Student: The site on this target, the dehydratase medium subunit from Eubacteriales, features a glycine just past the end of a helix, with hydrophobic side chains nearby.

The target sequence: MKYHKYEKPSIYIYYSSEIKDISTFNHVLFGIEEEGIPYEVREHKESHSFELSYKAAQDSRLAVGIGIHGSGKITLTFNKLKKGENLFVTTLDSGEEILRNLGANAGRLVKGIAFK

The starting nanobody: QLQLQESGPGLVKPSETLSLTCTVSGGSDPSAFYYDGWIRQPPGKGLEWIGHINQFEYTNYNPSLENRVTISVDTSKNQFSLKLSSVTAADTAVYYCARRAIGPKGGQIQDTEYRGQGTLVTVSS

Folding the sequences together gives this model.
Amino acid sequence: MKYHKYEKPSIYIYYSSEIKDISTFNHVLFGIEEEGIPYEVREHKESHSFELSYKAAQDSRLAVGIGIHGSGKITLTFNKLKKGENLFVTTLDSGEEILRNLGANAGRLVKGIAFK
Amino acid sequence: QLQLQESGPGLVKPSETLSLTCTVSGGSDPSAFYYDGWIRQPPGKGLEWIGHINQFEYTNYNPSLENRVTISVDTSKNQFSLKLSSVTAADTAVYYCARRAIGPKGGQIQDTEYRGQGTLVTVSS
């Protein structure tokens, strides 16, 4: 019997190892927190944002993944979309409000409420 | 072709719990992220959203009803349910079950609603 009895189903954020300062995407995390949905942040080897978000969505028990590429590209997807199909796309330099909205939209996808 | 069918008592006494079940048949789109929920229409009035639940049991309820509403899933039977406690005559309505599905369709991501035929529930002594 295998179990993860202390892990909650969570939205997964996979960020590229090329990102050295994870505070650069804090507003994405604040957006998810605003919606009250658990999340996990994990470092991965550099890959395109759509590859990171795809893998994150496959691994997420809530089926929602965010990928952050070293260039600053951010993608949000869910496990039923094809690799390269993204529900939302933005960049790290798009501003705090846009980053927060992307994170909120990940939580809003889980809850089934209107996107920002 | 996806079909939804409501079932449950058509008459409920005041102060008791209204209980309905929705059976989902006809297969589901394997590419969809979906939410199962309930909508009602009181006589002579507009549609009122009650709430929904996703496959991970996250619920979102109409704030005006949330203290009285429970929506649950039974994936083994392809069913989901509504319980509305402490009913009054104001809860008399046609109740519809619905599935909202987000997924690829025709090369783009779409949000589609499938709705049952509705069942009248009367709250009366």

How do they meet?

Tutor: Every structure and binding outcome here is computed by a predictive model, not measured. Numbering each chain sequentially, that glycine is Gly112. The binder's Tyr35, His52 and Arg100 hydrogen-bond to the target backbone at Leu109, Lys111 and Gly112, respectively. Binder Phe33 lies against target Val64, Phe78 and Leu109.

Student: Ile102, in the binder's CDR3, grazes target Phe78 and Leu109. Would binding be better or worse after I102H?

Tutor: Far worse, the prediction says. Histidine makes the same faint contacts, so they don't explain it. Its polarity may suit these greasy neighbours poorly.

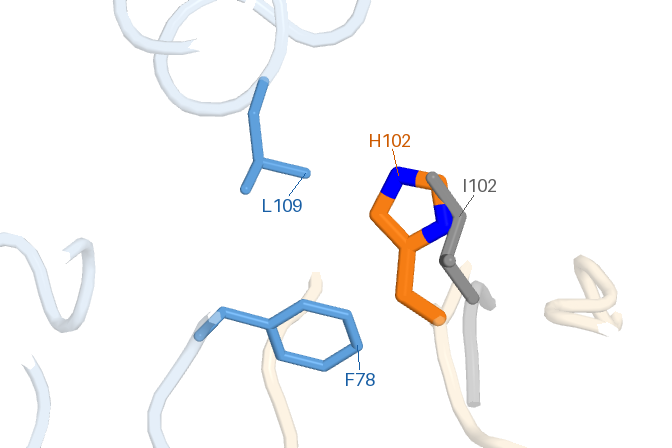
I102H beside target Phe78 and Leu109, with the old side chain gray, the new one orange and target residues blue. These views use one predicted model apiece and draw its polar contacts as dashes; the text follows the consensus of the predictions, so the two can differ.

Student: In CDR3, Arg100 bonds to target Gly112 and Pro104 rests on target Leu81. R100L with P104N: good idea or bad?

Tutor: Bad; predicted binding drops sharply. Asparagine still meets Leu81, but the new leucine has no stable partner. The lost bond is a plausible cause, though neither change is isolated.

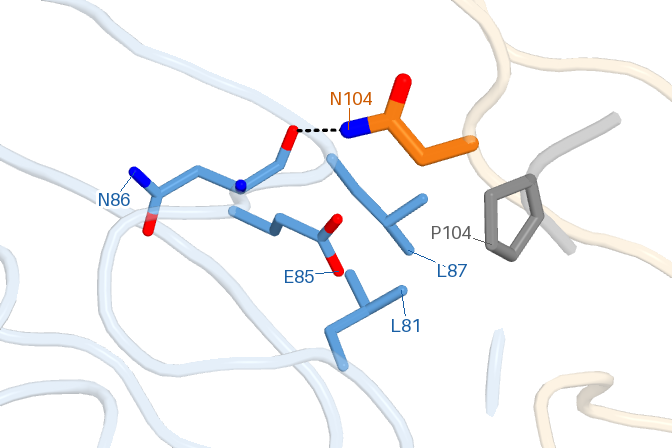
P104N near target Leu81 and Leu87, with the old binder laid onto the new pose.

Student: CDR2's Asn54 brushes target Val110, and CDR3's Ile109 sits against target Leu87. If N54V and I109F were made, would binding suffer?

Tutor: Yes, it is expected to. Valine packs against Val110 and phenylalanine adds target Leu81 and Asn86, while binder Phe56 leaves target Ala63. More contact need not mean a better fit.

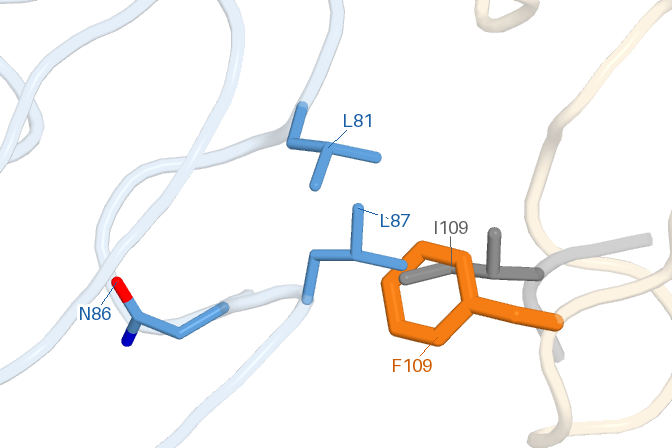
I109F with target Leu81, Asn86 and Leu87.

Student: CDR1's Tyr35 bonds to target Leu109 and lies against it and Gly112; binder Asn54 skims target Val110. True or false: with Y35H and N54M, the variant binds less well than the incumbent, our best design so far.

Tutor: True, far less well in the model. Histidine bonds to the target backbone at Leu109, Val110 and Gly112, and methionine meets target Leu62 and Val110. Tyrosine's packing against Leu109 disappears, which may outweigh those gains.

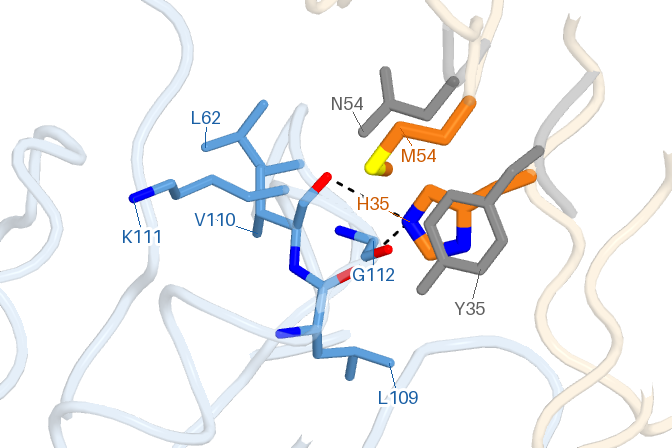
Y35H and N54M with target Leu62, Leu109, Val110 and Gly112.

Student: CDR1's Pro30 just reaches target Lys80, and binder Arg100 holds target Gly112. Better or worse after P30Y and R100Y?

Tutor: Much worse, as predicted binding goes. Neither tyrosine finds a lasting contact, and losing arginine's bond may again matter.

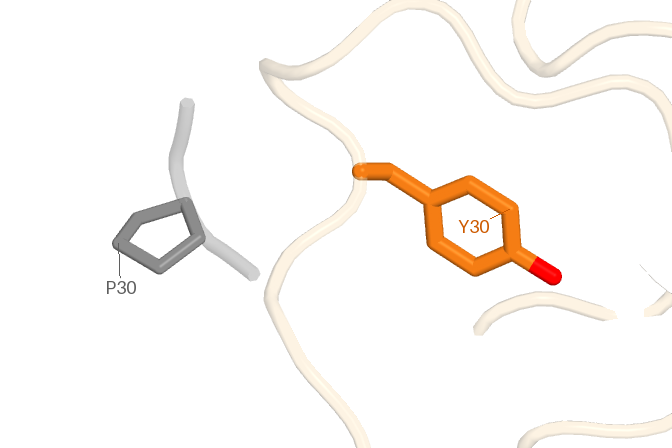
P30Y, with the old binder laid onto the new pose and no target residue close enough to draw.

Student: CDR2's Phe56 covers target Leu62 and Ala63, and binder Ile109 meets target Leu87. Is F56D with I109L a good idea?

Tutor: Yes, predicted affinity rises, and this variant becomes the incumbent. Aspartate hardly touches the target, while leucine keeps Leu87 and adds target Phe115. Binder Gln55 gains hydrogen bonds to target Asn79 and Lys80, and the backbone of binder Ala32 bonds to Lys80 too. Removing the ring may let CDR2 settle differently.

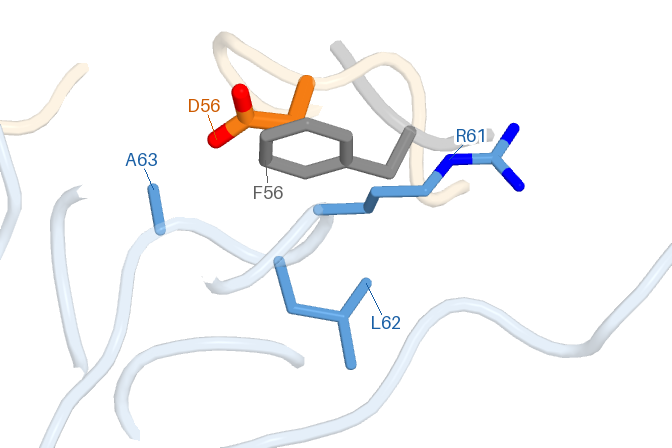
F56D beside target Arg61, Leu62 and Ala63.

Student: Binder Pro104 rests on target Leu81. Would binding suffer with P104V?

Tutor: No, modelled binding improves, so the change is kept. Valine touches both Leu81 and Leu87 of the target, binder Ile102 gains Leu87, and binder Leu109 gains target Phe88. CDR3 seems to fit this hydrophobic patch more snugly.

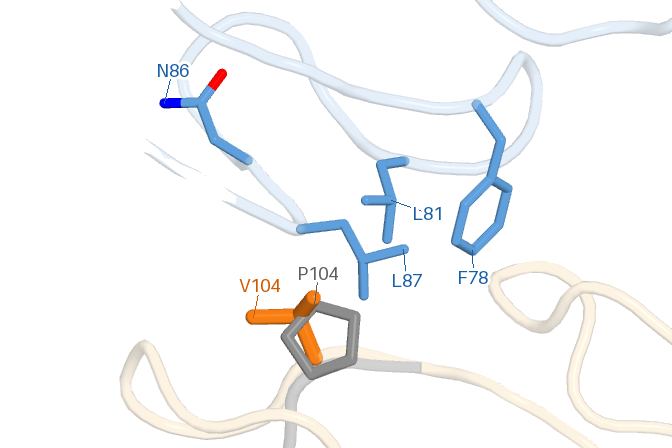
P104V among target Phe78, Leu81, Asn86 and Leu87.

Student: CDR1's Ser31 skims target Phe78, Lys80 and Leu81; CDR2's Tyr58 presses on target Ile37, Val110 and Lys111. True or false: S31P with Y58S falls short of the incumbent.

Tutor: True, by a wide predicted margin. Proline meets Lys80, but the new serine holds nothing, and binder Gln55 loses its hydrogen bonds. Removing the ring probably hurts, though proline may share the blame.

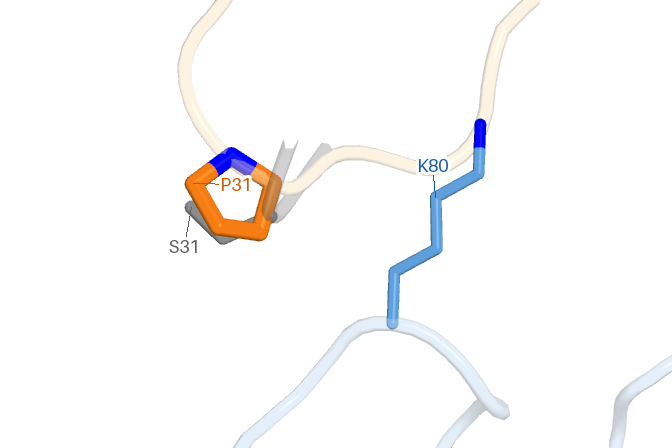
S31P next to target Lys80.

Student: Binder Asn54 now bonds to target Val110's backbone, while binder Tyr58 has that same packing. Better or worse after N54L and Y58F?

Tutor: Worse, according to the model. Leucine touches Val110 without bonding, and phenylalanine shifts to target Pro9, Arg61 and Leu62. Either lost polar group could have been positioning the loop.

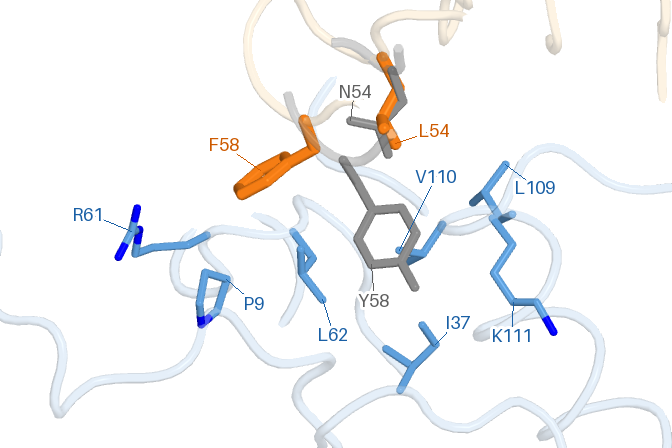
N54L and Y58F with target Pro9, Ile37, Arg61, Leu62 and Val110.

Student: CDR2's His52 bonds to target Lys111 and lies on Gly112; binder Ile102 meets target Leu87 and Phe115. H52N with I102L: good or bad?

Tutor: Bad; computed binding falls steeply. Asparagine only grazes histidine's partners, leucine keeps just Phe115, and binder Leu109 loses target Leu87 and Phe88. Both loops appear to loosen.

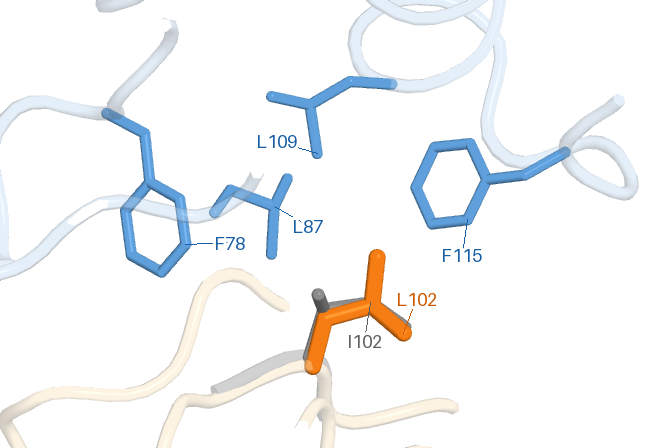
I102L among target Phe78, Leu87, Leu109 and Phe115.

Student: Binder Pro30 brushes target Lys80, and binder Asn54 bonds to target Val110. If P30G and N54S were made, would binding suffer?

Tutor: Yes, in the prediction. Glycine still brushes Lys80, but binder Ala32 loses its bond there. Serine makes no bond to Val110, perhaps being too short.

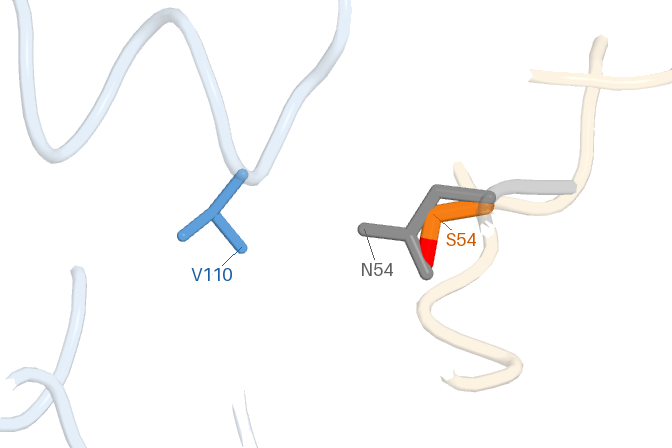
N54S beside target Val110.

Student: CDR2's Gln55 bonds to target Asn79 and Lys80 and leans on that lysine. True or false: Q55L binds less well than the incumbent.

Tutor: True, predicted binding weakens. Leucine scarcely reaches Lys80, and binder Ala32's bond goes as well. The likely cost is losing hydrogen bonds with no packing in return.

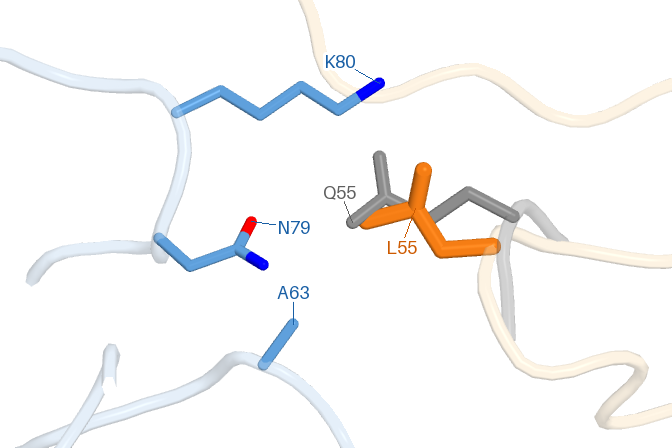
Q55L near target Ala63, Asn79 and Lys80.

Student: Binder Leu109 nestles against target Leu87, Phe88 and Phe115. Better or worse after L109I?

Tutor: Neither; predicted binding is similar, and the incumbent stays. Isoleucine retains Leu87 and Phe88. That tolerance hints that F56D drove the earlier paired gain, although the background has since changed.

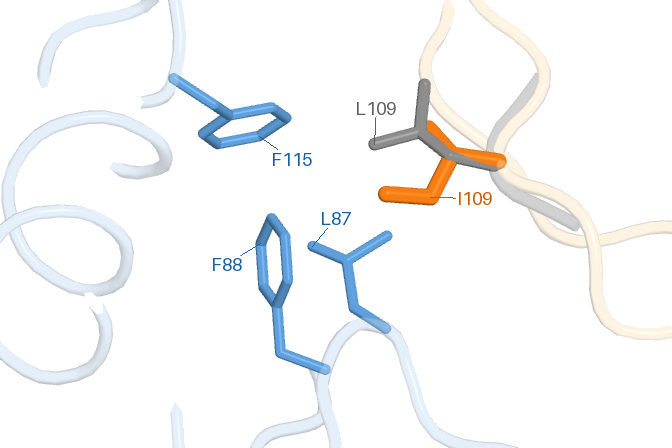
L109I with target Leu87, Phe88 and Phe115.

Student: Binder Gln55 holds target Asn79 and Lys80, and binder Arg100 holds target Gly112. Q55W with R100I: good idea or bad?

Tutor: Bad; expected binding drops greatly. The model cannot place this variant reliably, so contacts offer no explanation.

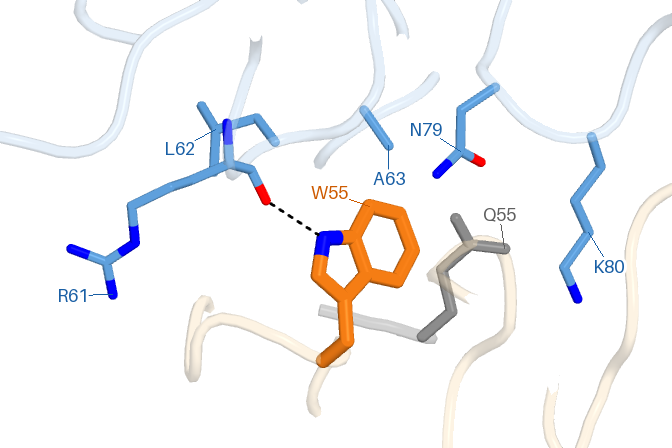
Q55W with target Leu62, Asn79 and Lys80.

Student: In CDR3, Gly103 lightly touches target Phe78 and Leu87, and Arg100 has its bond to target Gly112. Would R100W with G103S harm binding?

Tutor: Yes, severely, by the prediction. The placement is again uncertain, but every variant lacking Arg100 has fared very poorly, which suggests it matters.

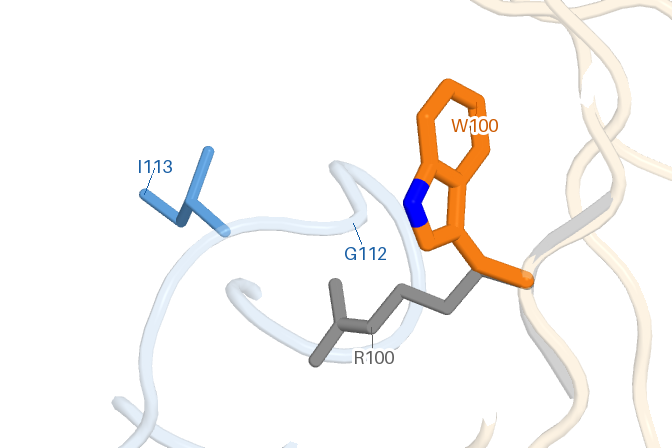
R100W near target Gly112 and Ile113, with the variant laid onto the earlier design's pose.

Student: In CDR1, Ala32's backbone bonds to target Lys80, and Phe33 lies on target Phe78 and Leu109. True or false: A32E with F33M trails the incumbent.

Tutor: True, it is predicted to bind less well. Methionine keeps both partners, but glutamate only skims Phe78 and Lys80, and binder Asn54 and Gln55 lose their bonds to target Val110 and Asn79, respectively. The disturbance seems to spread into CDR2.

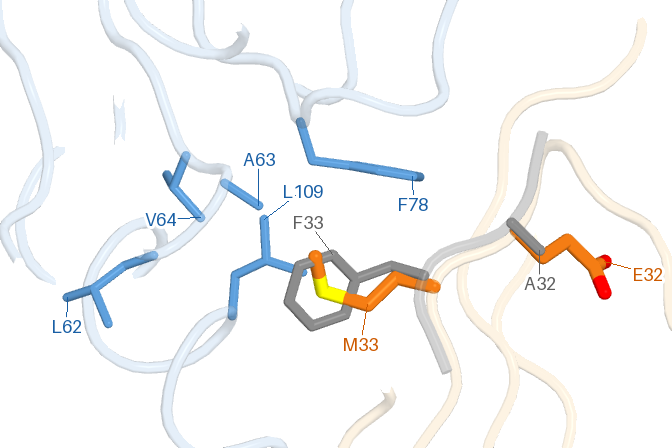
A32E and F33M with target Val64, Phe78 and Leu109.

Student: Binder Gln55 bonds to target Asn79 and Lys80, while binder Asp56 grazes target Arg61, Leu62 and Ala63. Better or worse after Q55L and D56V?

Tutor: Better in the model, and both changes are kept. Leucine packs against Lys80, valine against Leu62, and binder Phe33 regains target Val64. Since Q55L alone hurts, D56V makes the difference here, probably because a compact hydrophobic side chain suits Leu62.

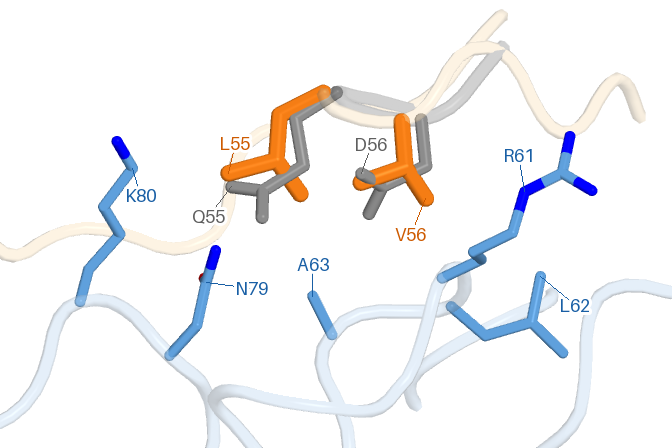
Q55L and D56V with target Leu62, Ala63, Asn79 and Lys80.

Student: Binder Asn54 still bonds to target Val110's backbone. N54V: good idea or bad?

Tutor: Bad; predicted binding plunges. Valine merely brushes Val110, and binder Leu55 and Val56 slip off target Lys80 and Leu62. Asparagine's bond probably holds its neighbours in place.

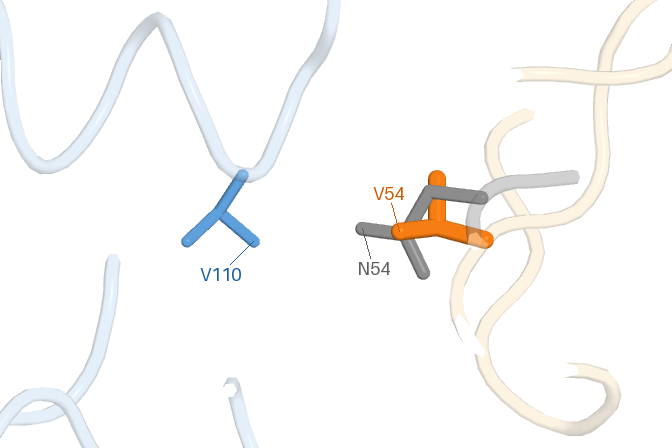
N54V beside target Val110.

Student: Which design is best overall?

Tutor: The one carrying Q55L, F56V, P104V and I109L relative to the start. It is predicted to bind far better than the starting nanobody, with a confidently modelled interface.

Its sequence: QLQLQESGPGLVKPSETLSLTCTVSGGSDPSAFYYDGWIRQPPGKGLEWIGHINLVEYTNYNPSLENRVTISVDTSKNQFSLKLSSVTAADTAVYYCARRAIGVKGGQLQDTEYRGQGTLVTVSS

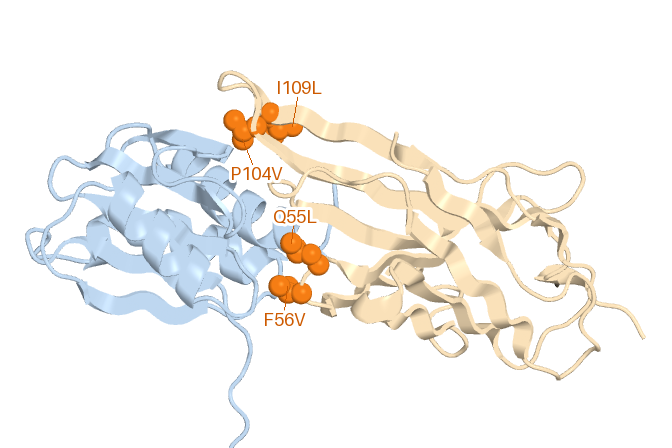
The whole final complex, with the target pale blue, the binder pale orange and side chains that differ from the start as orange spheres.

Student: So what does this target want from a binder?

Tutor: The predictions favor hydrogen bonds to the target's backbone from Leu109 to Gly112, supplied by binder Tyr35, His52, Asn54, Asn60 and Arg100. The evidence is cleanest for Asn54; Asn60 is untested, and the others change only in pairs.

Around those bonds, they favor hydrophobic packing. On the binder, that means rings at Phe33 and Tyr58, and aliphatic side chains facing target Leu87 and its neighbours: Ile102, Val104, and leucine or isoleucine at 109. Binder Val56 suits target Leu62, and binder Leu55 is favored only in its company.

They argue against trading backbone-binding side chains for greasy ones, putting histidine at binder position 102, or, judging from a paired change, stripping the ring from Tyr58.